User: How can a small helical binder cover exposed hydrophobic side chains while satisfying the polar groups among them? That is the problem at this site on a RES domain-containing protein from Gammaproteobacteria.

Target: MIEVYTKEYWLNELKESAQFLESLYRTTVWDNELEFKTEKAVFLGCYAIRKLKESKLLSTELSGFNTSLISHPIRSEHDSIVDEKWSKKYNFGQSDSNELALERLCNQFIHSKIYSPFVPGGQGCMGFFFASDKEYRKQVYYVQLIKIVSLFLSVVHNKKVNLELEVNGAEVSAINLSIHT

Starting minibinder: RKFLEKLFLFFRRLDQQADFSPEAQPFFPPFFDLYFAYVDSDDDDDDDELEEKLAEMIERFRRFLRRR

Reply: Every structure and binding effect here is computed, not measured. Residues are the binder's unless marked as the target's.

User: In helix 1, R12 hydrogen-bonds to the target's Q123 backbone and touches its M126 and I175; A18 grazes target Q144. Is R12→L/A18→L a gain-of-binding mutant?

Reply: No, predicted binding is neutral, so the starting design stays. The leucines meet target M126, V167 and Q144, perhaps offsetting the lost hydrogen bond.

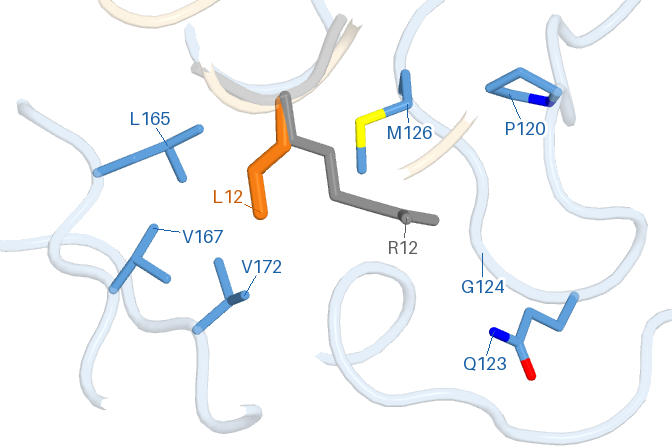
R12→L (old side chain gray, new orange) near target Q123, M126 and V167 (blue). These views use one predicted model apiece and draw its polar contacts as dashes; a bond that most other predictions lack is treated as absent in the text.

User: D15 and Q16 hydrogen-bond to target Q144 and L165 respectively, while F32, in helix 2, sits among target F92, F118, F129 and Y142. Is the binder improved by D15→K/Q16→R/F32→I?

Reply: It appears not; predicted binding worsens greatly, and no reliable pose emerges. Losing the ring or adding positive charge could be responsible.

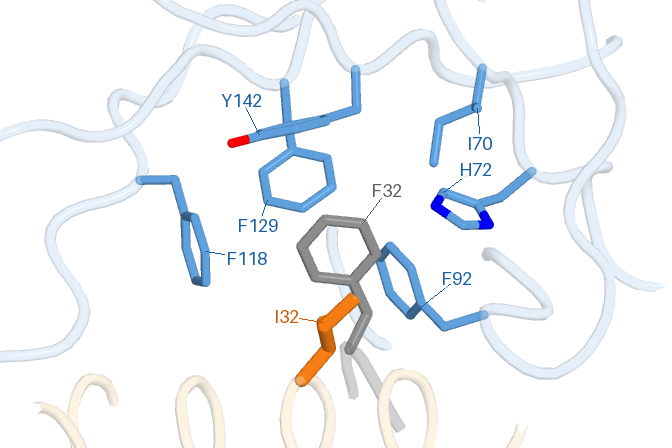
F32→I near target F92, F118, F129 and Y142.

User: Q16 also touches target V167; Q25 touches target I70 and hydrogen-bonds to its S97. Does Q16→A/Q25→L make the binder stick better?

Reply: Yes, predicted binding improves, making this the best design so far. A16 touches target L165 and L25 its I70. Both hydrogen bonds disappear, suggesting they barely repaid the cost of shedding water.

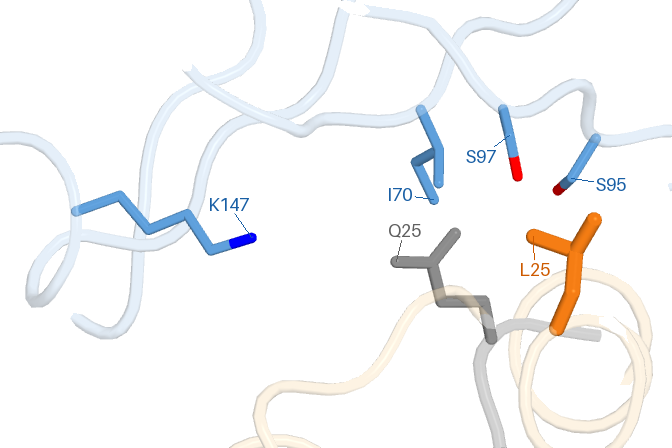
Q25→L near target I70 and S97.

User: F8 rests against target P120 and G121, L25 against its I70, and Y35 against its F118. Should F8→A/L25→W/Y35→K count as a gain?

Reply: No, a large loss is predicted, without a trustworthy pose. Removing the rings at 8 and 35 may strip away hydrophobic coverage, but no mutation is isolated.

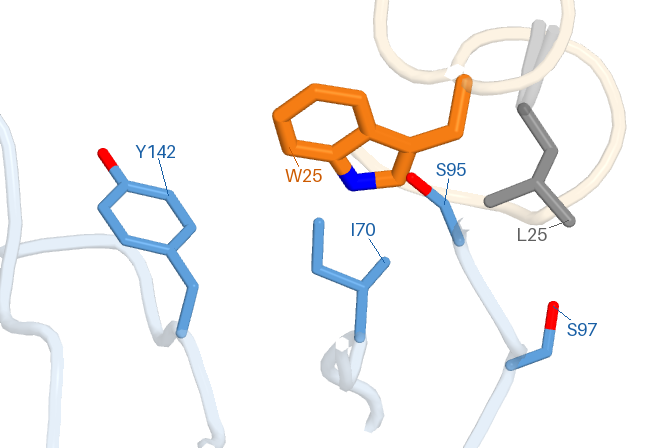
L25→W near target I70 and S97.

User: D15 contacts target M126 and Q144, L25 its I70, and P29 its G93–S95 loop. Is D15→E/L25→E/P29→F an improvement?

Reply: It appears not; modelled binding worsens. E15 touches target L165 but loses the Q144 bonds, E25 leaves target I70, and F29 reaches it instead. Charge probably suits that hydrophobic spot poorly.

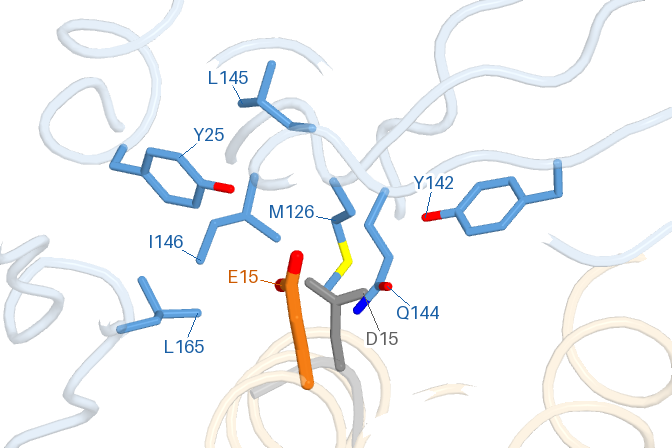
D15→E near target Q144 and L165.

User: F8 touches target P120 and G121, L9 its A170, and P29 that same loop. Does F8→V/L9→A/P29→S tighten binding?

Reply: Yes, in the prediction, and it becomes the best design so far. V8 keeps target P120, A9 loses steady contact, and S29 skims the loop. L4 now reaches target G121, and Y35 its P120, so smaller side chains may let the helices settle differently.

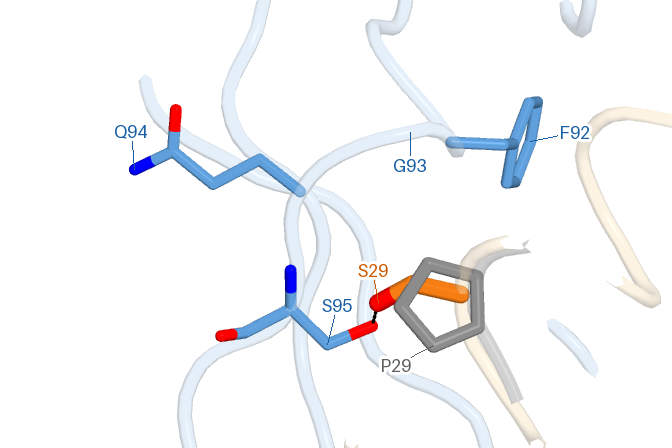
P29→S near target F92, G93, Q94 and S95.

User: Loop residue F20 touches target S68, L69, I70 and Q144; L25 touches its I70; P30 has no steady partner. Does F20→L/L25→W/P30→A gain binding?

Reply: Yes, a gain is predicted, and these mutations carry forward. L20 moves to target K147, while A30 stays free. W25 covers target L69 and I70 and hydrogen-bonds to its S97. Tryptophan plausibly suits this partly polar strand, and its earlier failure may reflect the accompanying mutations.

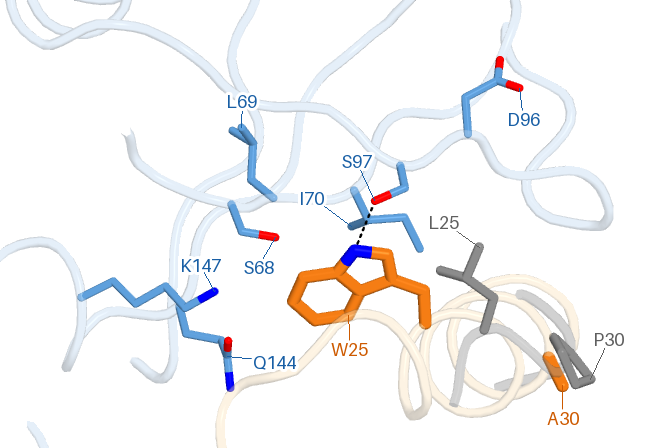
L25→W/P30→A with target L69, I70 and S97.

User: D15 hydrogen-bonds to target Q144, W25 covers that strand, and E56, in helix 3, lacks steady contact. Is the binder improved by D15→H/W25→V/E56→A?

Reply: It appears not; computed binding weakens. H15 adds a bond to the target's M126 backbone, but V25 loses target L69 and the S97 bond, which may outweigh it.

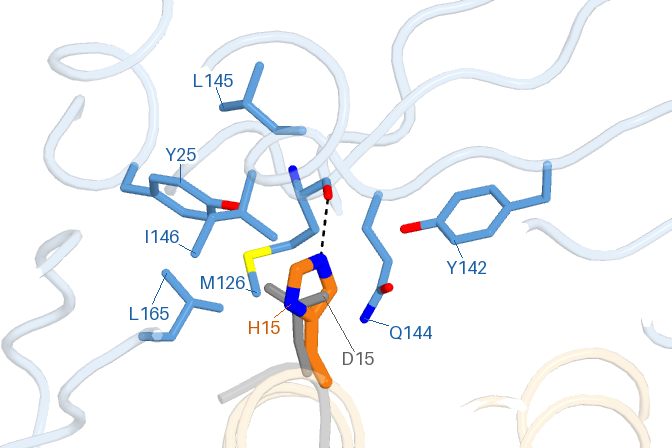
D15→H near target Y25, M126 and Q144.

User: R12 holds the target's Q123 backbone and touches its V172; K2 and F61 lack steady target contacts. Does K2→E/R12→A/F61→Y make it stick better?

Reply: No, predicted binding is worse. A12 only brushes the target. Alanine probably sacrifices the hydrogen bond without leucine's compensating bulk, though the other mutations may contribute.

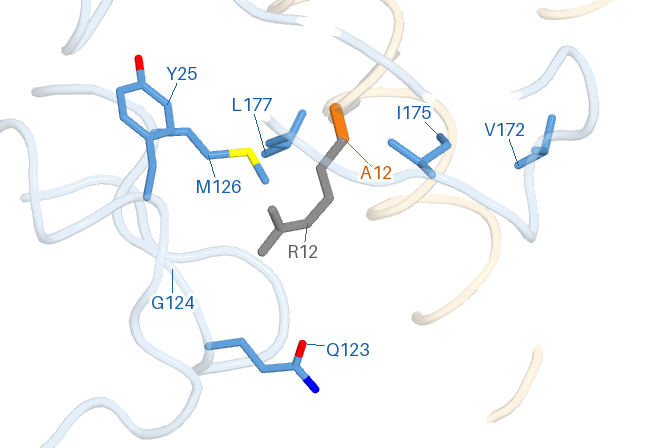
R12→A near target Q123, M126 and V172.

User: L4 touches target G121, S29 now hydrogen-bonds to its F92 backbone, and F31 meets its F118. Is L4→F/S29→G/F31→L a gain-of-binding mutant?

Reply: No, it is predicted to lose binding. F4 and L31 keep those partners, but G29 loses the bond, and glycine may also loosen the helix.

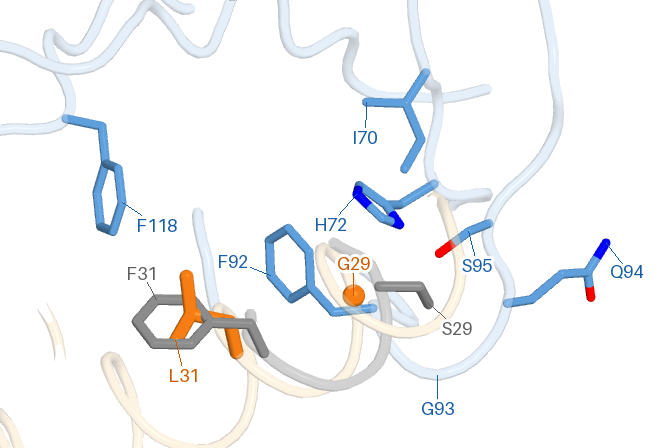
S29→G/F31→L near target F92 and F118.

User: D15 contacts target M126 and Q144, F31 its F118, and F36 its W86, S87, F92 and F129. Does D15→Y/F31→S/F36→Y improve things?

Reply: It appears not; predicted binding falls sharply. Y15 hydrogen-bonds to target Y142 and the M126 backbone, but S31 disengages and Y36 loses target W86. Poorer aromatic packing may dominate.

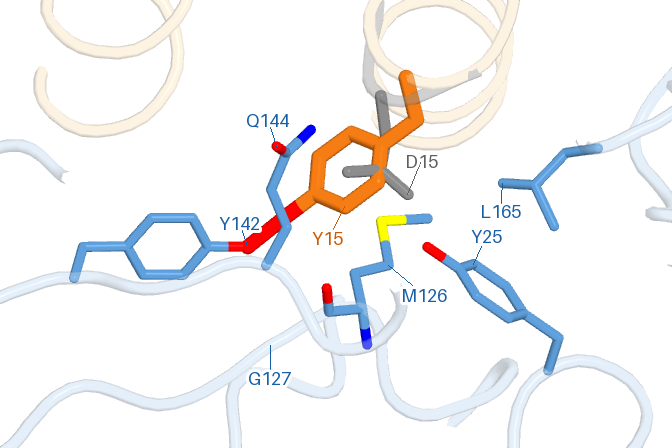
D15→Y near target M126, Y142 and Q144.

User: W25 spans target L69, I70 and S97, F32 occupies its aromatic cluster, and V39 grazes its K85. Does W25→L/F32→W/V39→H strengthen binding?

Reply: No, it weakens modelled binding. W32 keeps the same partners and H39 has none. Like valine, L25 loses target L69 and the S97 bond, a plausible shared cause.

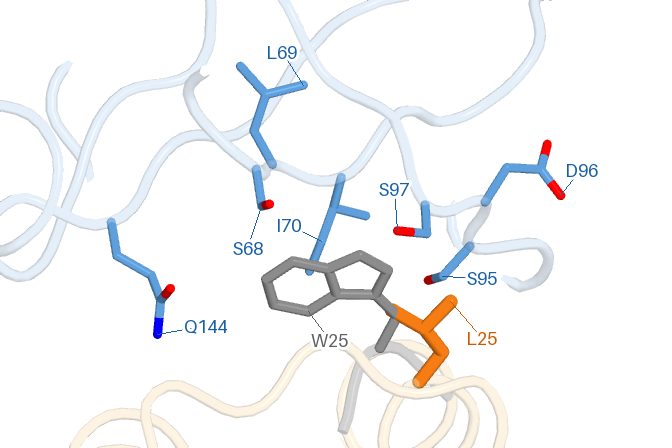
W25→L near target L69, I70 and S97.

User: Neither F3 nor E56 steadily touches the target. Should F3→L/E56→A count as a gain?

Reply: No, predicted binding is neutral, probably because both positions remain outside the interface. Neither mutation is kept.

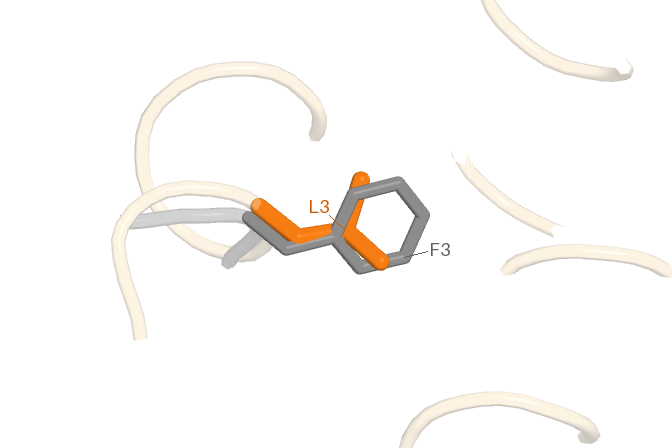
F3→L, with no target residue close enough to draw.

User: F28 lies against target Y142 and Q144, F36 against its aromatic cluster, and V39 near its K85. Is the binder improved by F28→Y/F36→L/V39→I?

Reply: It appears not; predicted binding hardly changes, so the best design so far stands. Y28 gains a hydrogen bond to target Q144 as D15 loses its own, L36 retains only target F92, and I39 sits free. Gains and losses may cancel.

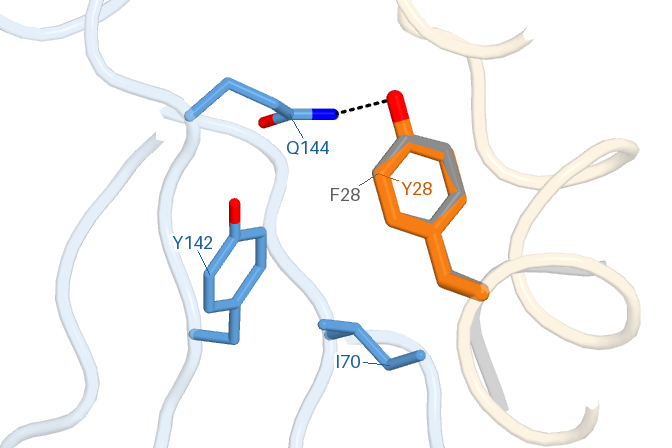
F28→Y near target Y142 and Q144.

User: A16 touches target L165, S29 bonds to its F92 backbone, and Y35 covers its F118 and P120. Does A16→M/S29→T/Y35→F make it stick better?

Reply: No, predicted binding worsens. M16 shifts to target V167 and V172, T29 bonds to target S95 instead, and F35 keeps its partners. As with glycine, losing serine's bond may matter.

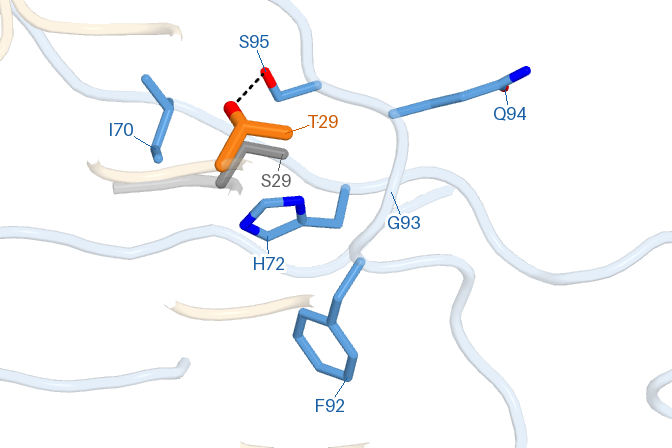
S29→T near target F92 and S95.

User: Which design is best overall, and what does this target want?

Reply: The best carries F8→V/L9→A/Q16→A/F20→L/Q25→W/P29→S/P30→A and is predicted to bind far better than the start.

Its sequence: RKFLEKLVAFFRRLDAQADLSPEAWPFFSAFFDLYFAYVDSDDDDDDDELEEKLAEMIERFRRFLRRR

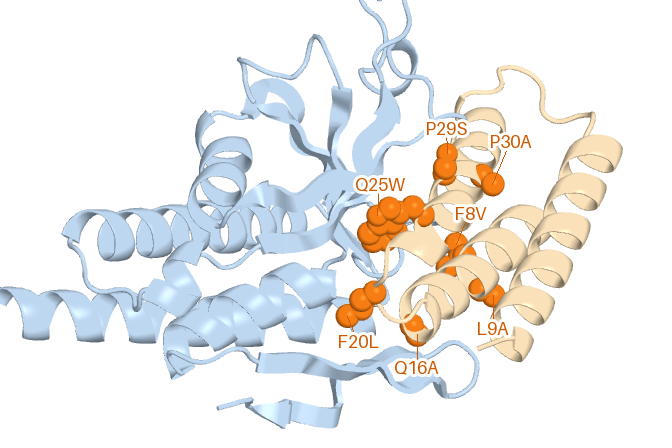
The final complex, target pale blue and binder pale orange, with side chains that differ from the start as orange spheres.

Reply: The predictions favor an aromatic face of F11, F28, F31, F32, Y35 and F36 over the target's hydrophobic patch, with tryptophan at 25 along its I70 strand. Around it, they favor polar anchors: R12 and S29 to the target's backbone, D15 to its Q144, and D40 in a salt bridge with its K85. Smaller side chains suffice at 8, 9, 16 and 20.

They argue against enlarging D15, shrinking W25, replacing S29 or F32, and putting serine at 31 or lysine at 35. Because the mutations come in groups, each single-position preference remains an inference.